Fitting an antibody to a Streptomyces SH3 domain

A binder at this site has to match a surface of mixed chemistry: a loop rich in glycine and proline, tryptophans on the neighbouring strands, and charges of both signs close together. Any polar group it buries needs a partner to replace the water lost. The target is an SH3 domain-containing protein from Streptomyces, possibly just one domain of it, and the binder is an antibody Fv. Nothing here has been tested at the bench: structures and effects on binding are all model predictions.

Target sequence: MFSDGLRLRGGPGAHEPVWGQLYESDTLTVTECQGNWAHVRLEGRSAGGLRDGTVGWSASRYVLPAPVPEISRALPPGC

Starting design: VH: QVQLQHSGGGLEQPGGSLRISCAASGFTFSNYAMSWVRQAPGKGLQWVSTIQGDGGIAHYADSVRGRFTVSRDTSKNMVYLQMNSLRVEDTALYYCVKYDSGKDFWGQGTLVTVSS VL: DIQMTQSPATLSVSPGETVTLSCRASQSIKDDLAWYRHKAGQAPMILVSGENTLASGAPARFSGSGYGTEFTLTITSLQSEDFAVYYCLQYNNPPFTFGQGTKVEVK

Heavy-chain residues carry the prefix H:, light-chain residues L:, and target residues none. Numbering runs sequentially along each chain. Each mutant is made from, and compared with, the current lead, which at first is the starting design.

1. The first mutant combines H:G56S in CDR-H2, where glycine has no steady contact, with L:F96Y in CDR-L3, where phenylalanine rests on P17 and W19. It is more likely to bind, by the model, and becomes the current lead. H:S56 only grazes V55, while L:Y96 lies against P17 and V18 and hydrogen-bonds to the V18 backbone. Elsewhere, H:Q52 gains a hydrogen bond to W19 and H:D54 loses one to H39. The tyrosine hydroxyl is a plausible source of the gain, but the two edits are not separated.

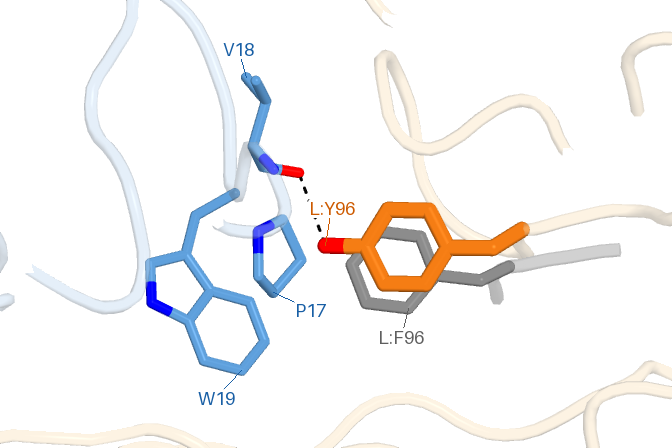
L:F96Y beside target P17, V18 and W19, with the old side chain gray, the new one orange and target residues blue. Dashes in these pictures mark polar contacts in a single prediction; a bond that most other predictions lack is treated as absent in the text.

2. L:P94K replaces a CDR-L3 proline that sits against W19. The model rates this mutant less likely to bind. Lysine keeps the contact and adds a hydrogen bond to the W19 backbone, but the bond from H:Q52 to W19 disappears. Proline's rigidity may be worth more than the new bond.

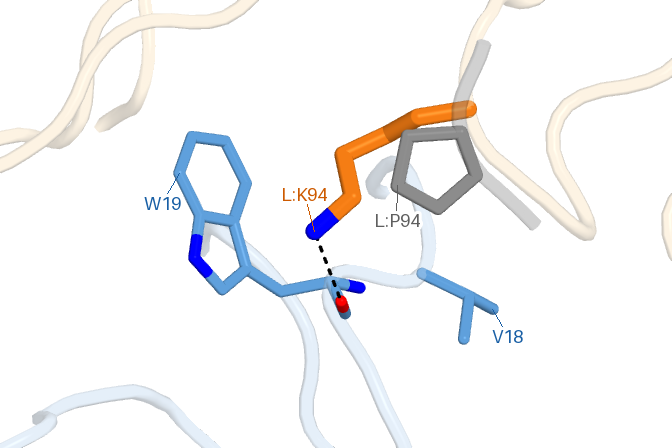
L:P94K with target V18 and W19.

3. H:I51V shortens a CDR-H2 residue that hardly reaches W19. The predicted chance of binding is about the same, and the lead is unchanged. Valine is equally remote, so the missing methylene probably contributed little.

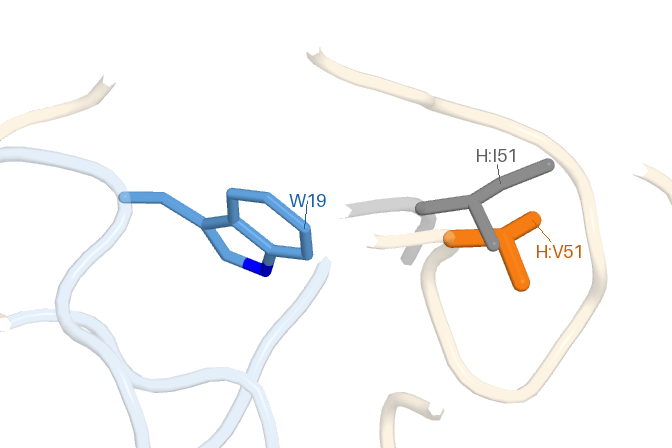
H:I51V with target W19.

4. L:Y91S removes a CDR-L3 ring that covers H15 and P17, at a position whose backbone hydrogen-bonds to that of V18. By the model, the mutant is far less likely to bind. No reliable binding geometry emerges, so new contacts cannot be described. Serine presumably offers too little nonpolar surface to seat the target loop.

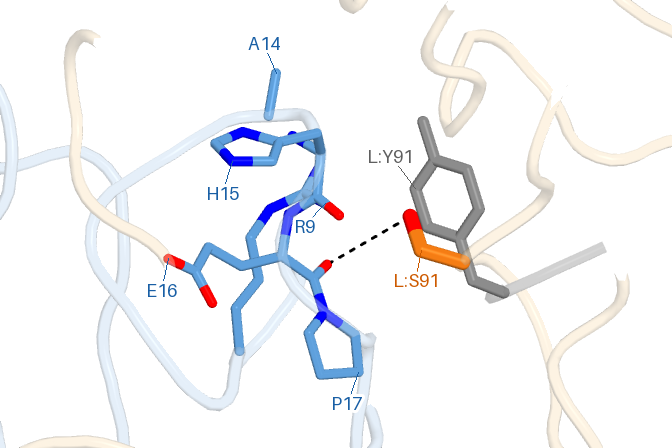
L:Y91S with target H15, E16 and P17.

5. H:D54S changes a CDR-H2 aspartate that in the current lead only brushes V55. Binding becomes less likely in the model. Serine is just as peripheral, but W19 loses its hydrogen bond with H:Q52 and its contact with L:P94. The local contacts do not explain the result; an effect on loop shape is possible.

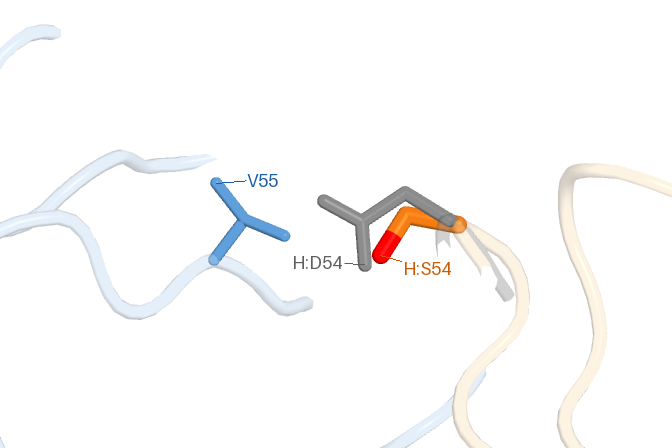
H:D54S with target V55.

6. In CDR-H1, H:Y32R replaces a tyrosine lying against P12 and E16. This mutant is more likely to bind, according to the model, and takes over as the current lead. Arginine keeps P12, reaches W57 and hydrogen-bonds to Q34. Next door, H:N31 gains a hydrogen bond to E32 and contact with H39, while H:D100 is no longer close to the like charge of E16. Arginine probably suits this spot because its long stem can lie along rings while its tip donates hydrogen bonds.

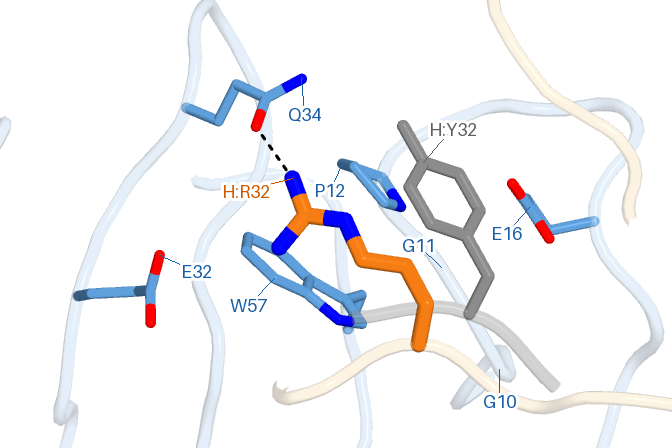
H:Y32R with target P12, E16, Q34 and W57.

7. L:Y96S takes away the ring that contacts P17 and V18 and bonds to the V18 backbone. The model finds the mutant much less likely to bind. Serine scarcely reaches P17, and the hydrogen bond is gone. A hydroxyl alone is apparently not enough: the ring both fills the space and carries that group to its partner.

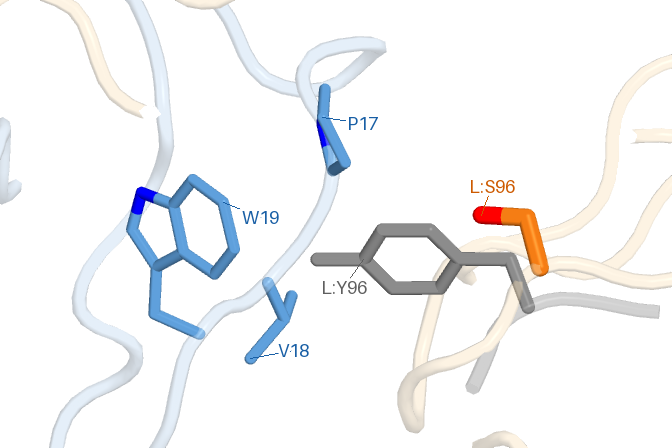
L:Y96S with target P17, V18 and W19.

8. The CDR-L1 aspartate changed by L:D31S forms a salt bridge with R7. The edit leaves the antibody less likely to bind, by the model. Serine makes only glancing contact with R7, and although L:K30 now lies against that arginine, it brings the same charge. Loss of the ion pair is the likely cost.

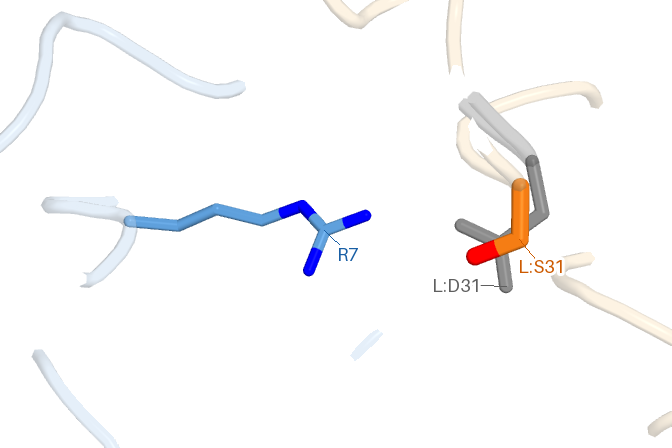
L:D31S with target R7.

9. Two edits come together, H:N31D and L:K30G. The asparagine hydrogen-bonds to E32 and rests on H39 and W57, and the lysine sits near the like charge of R7. In the model, the pair is far less likely to bind. H:D31 retains only a backbone hydrogen bond to W57, and L:G30 hardly meets R7. Replacing an amide donor with a negative charge near E32 is a reasonable suspect, though the glycine may share the blame.

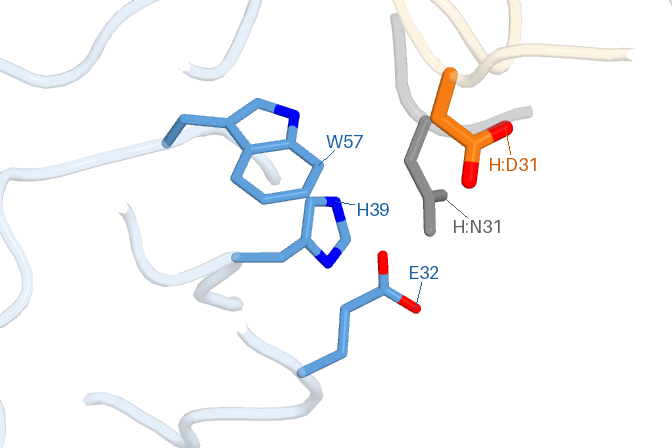
H:N31D with target E32, H39 and W57.

10. H:R32S removes the arginine that spans P12, W57 and Q34, while H:I57Y replaces a CDR-H2 isoleucine touching W19 and R51. The model judges this mutant less likely to bind. H:S32 hydrogen-bonds to E16 instead, H:Y57 lies on W19 and T54, and H:N31 loses its hold on E32 and H39. The loss of arginine's reach fits mutant 6, but the tyrosine's share is unknown.

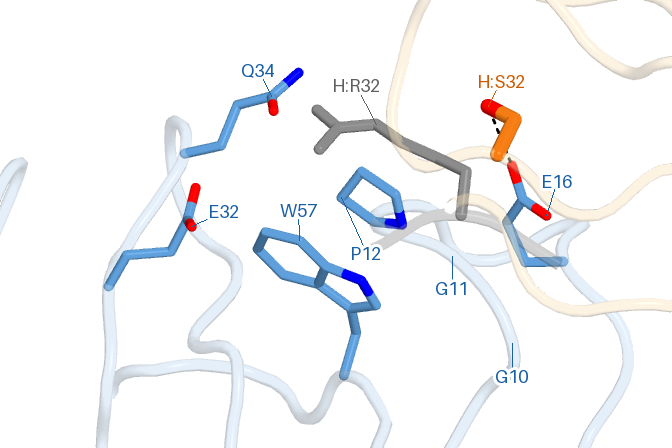
H:R32S with target P12, E16, Q34 and W57.

11. L:K30R alters the lysine near R7, and L:N92D a CDR-L3 asparagine at the fringe of V18. The mutant is about as likely to bind as the current lead, by the model, and is set aside. L:R30 lies against R7 and hydrogen-bonds to Q21, while L:D92 stays peripheral. Like charges still face each other, which may offset the added contacts.

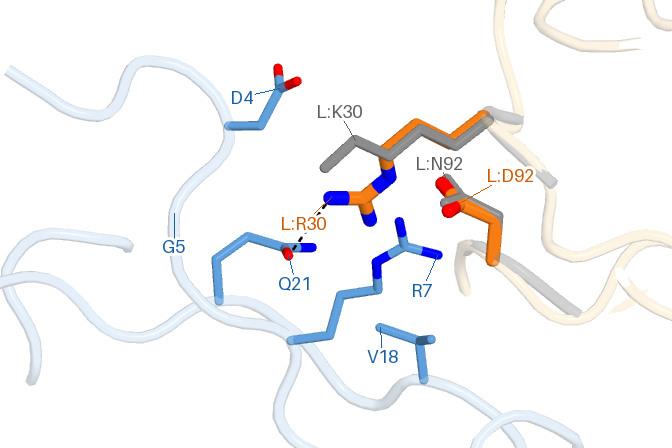
L:K30R and L:N92D with target R7, V18 and Q21.

12. L:K30Y removes the positive charge beside R7, and L:Y91W enlarges the ring that covers H15, E16 and P17. Predicted binding is much less likely. L:Y30 barely reaches R7. L:W91 keeps H15, P17 and the backbone bond to V18, and adds a hydrogen bond to the H15 backbone. These contacts do not account for the drop; the indole may be too bulky, but either edit could be responsible.

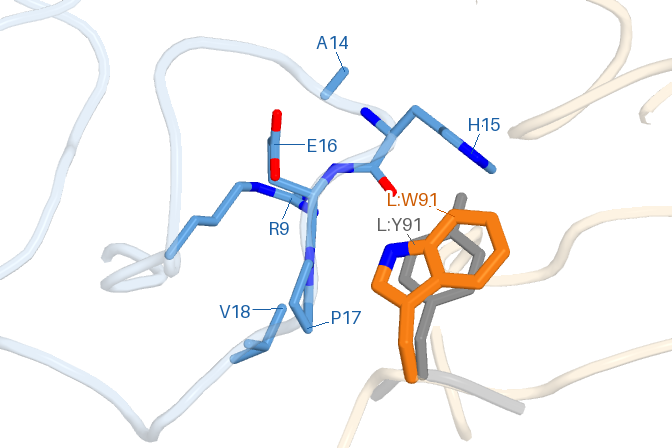
L:Y91W with target H15, E16, P17 and V18.

13. L:G50R adds a long side chain in CDR-L2, where glycine just skims H15. By the model, this makes the antibody less likely to bind. Arginine contacts A14 but finds no salt bridge. Its charge may be unwelcome on the side of the site that holds R7 and R9, or the loop may need glycine's flexibility.

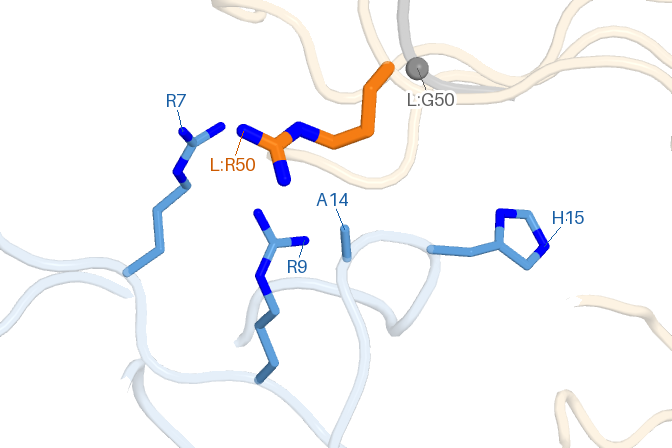
L:G50R with target R7, R9, A14 and H15.

14. L:P94A changes a proline now only marginally touching V18 and W19, and L:Y96S again removes the tyrosine on P17 and V18. The mutant is far less likely to bind in the model, which cannot place it on the target with confidence. L:Y96S caused a large drop alone, so it probably suffices as an explanation; alanine provides no rescue.

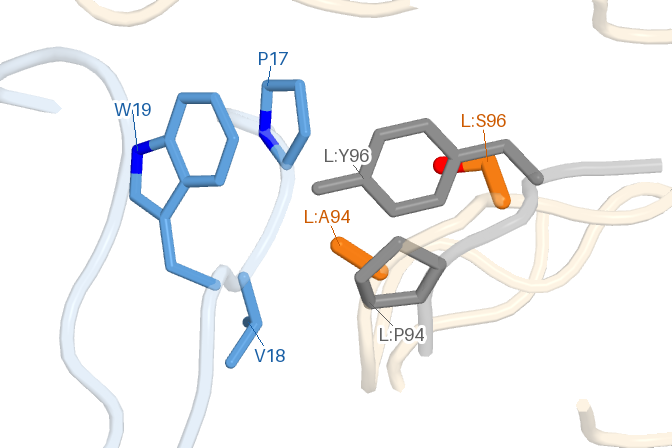
L:P94A and L:Y96S with target P17, V18 and W19.

15. L:Y91L puts an aliphatic side chain in place of the ring over H15, E16 and P17. The model makes this mutant more likely to bind, and it becomes the current lead. Leucine keeps P17 and the backbone bond to V18. Around it, H:Y99 shifts from E16 to P17 and H:S101 bonds to the A14 backbone, though H:D100 is again near E16 and H15 loses some light-chain contacts. Taken with serine and tryptophan, this suggests a need for moderate nonpolar bulk that leaves the target loop room to settle.

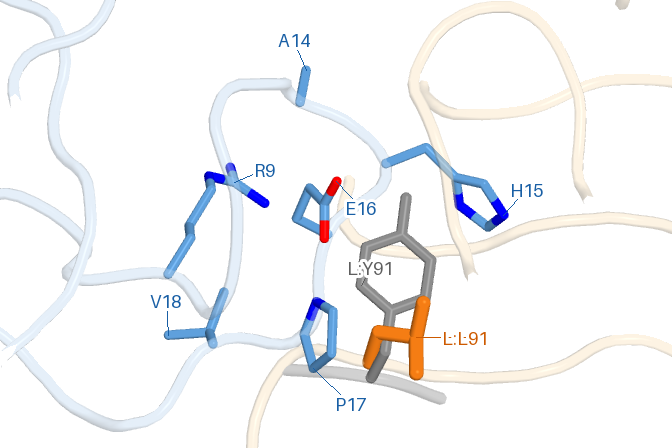
L:Y91L with target H15, E16, P17 and V18.

16. H:D100R reverses the charge of the CDR-H3 aspartate close to E16. The result is less likely to bind, by the model. Arginine hardly touches E16, and the salt bridge from H:K98 to E16 is lost, along with the H:R32 contact on W57 and the H:Q52 bond to W19. In this setting the new charge seems to disturb existing interactions without forming an ion pair of its own.

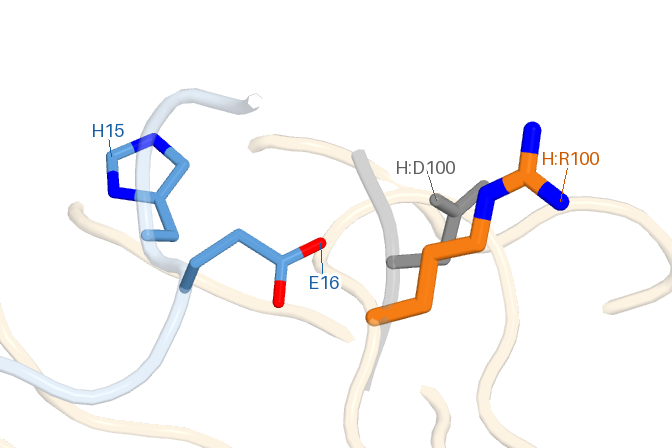
H:D100R with target H15 and E16.

17. H:D100R, at the aspartate near E16, is now paired with H:Y99F, at a tyrosine resting on H15 and P17. The modelled likelihood of binding is essentially unchanged, and the lead stays. Phenylalanine keeps both contacts, and H:R100 makes a backbone-to-backbone hydrogen bond with H15, while H:S101 loses its bond to A14. Comparison with mutant 16 suggests that phenylalanine offsets the arginine's cost, perhaps by letting CDR-H3 shift.

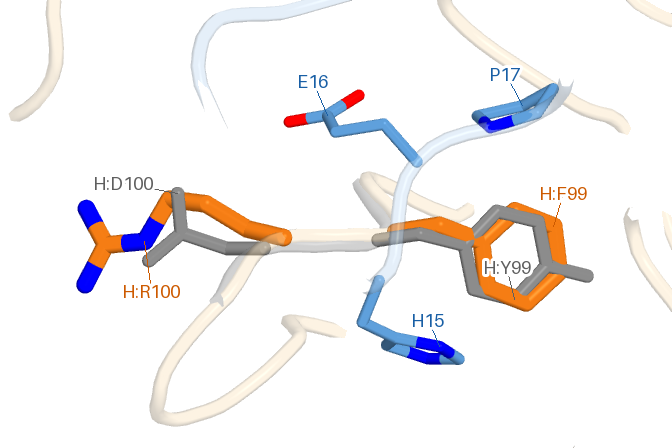
H:Y99F and H:D100R with target H15, E16 and P17.

18. H:D100T substitutes a small neutral residue for the same aspartate beside E16. The model finds it neither more nor less likely to bind, and it is not kept. Threonine only brushes H15 and E16, and the H:S101 bond to A14 is lost. Any relief from repulsion appears to be small or cancelled by that loss.

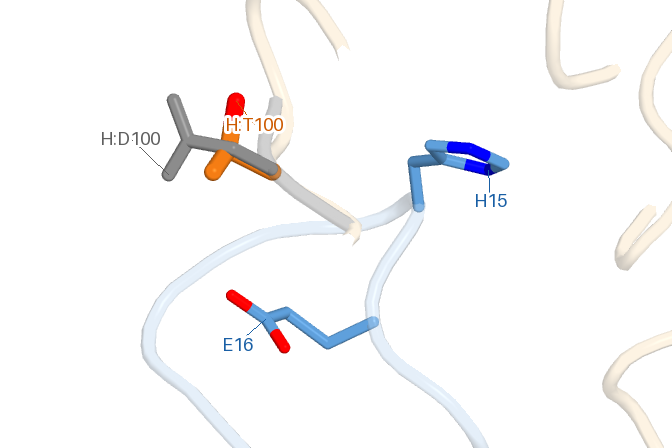
H:D100T with target H15 and E16.

The best design overall is mutant 15, which carries H:Y32R, H:G56S, L:Y91L and L:F96Y. By the model it is far more likely to bind than the starting design, and its interface is predicted with confidence.

Final design: VH: QVQLQHSGGGLEQPGGSLRISCAASGFTFSNRAMSWVRQAPGKGLQWVSTIQGDGSIAHYADSVRGRFTVSRDTSKNMVYLQMNSLRVEDTALYYCVKYDSGKDFWGQGTLVTVSS VL: DIQMTQSPATLSVSPGETVTLSCRASQSIKDDLAWYRHKAGQAPMILVSGENTLASGAPARFSGSGYGTEFTLTITSLQSEDFAVYYCLQLNNPPYTFGQGTKVEVK

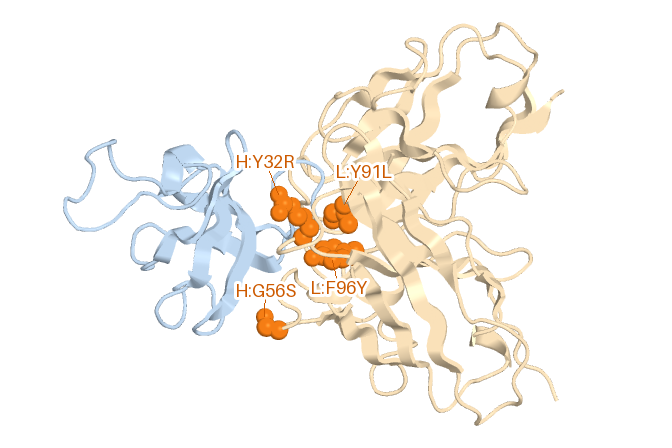
The final complex, with the target pale blue, the antibody pale orange and side chains that differ from the start as orange spheres.

The predictions favor a close nonpolar fit around P17 and V18, secured by hydrogen bonds to the target backbone. L:91 does best with leucine, and L:96 with a tyrosine whose hydroxyl can reach V18. H:Y99 covers H15 and P17, while H:T50, H:Q52 and H:H59 surround W19.

On one flank, the model prefers arginine at H:32, which in the final design lies on P12 and W57, hydrogen-bonds to Q34 and forms a salt bridge with E32. Beside it, H:N31 offers E32 a neutral amide. On the other flank, R7 and R9 call for acidic partners, supplied by L:D31 and L:D32.

The predictions argue against serine at L:91, L:96, L:31 or H:54, and against long basic side chains at L:50 or L:94. Aspartate at H:31 and tryptophan at L:91 are suspect, though each appears only alongside another edit. Neither an extra hydrogen bond nor the removal of a like-charge pair is enough by itself to improve predicted binding; the favored side chains are those that fit their own place and let the neighbouring contacts form.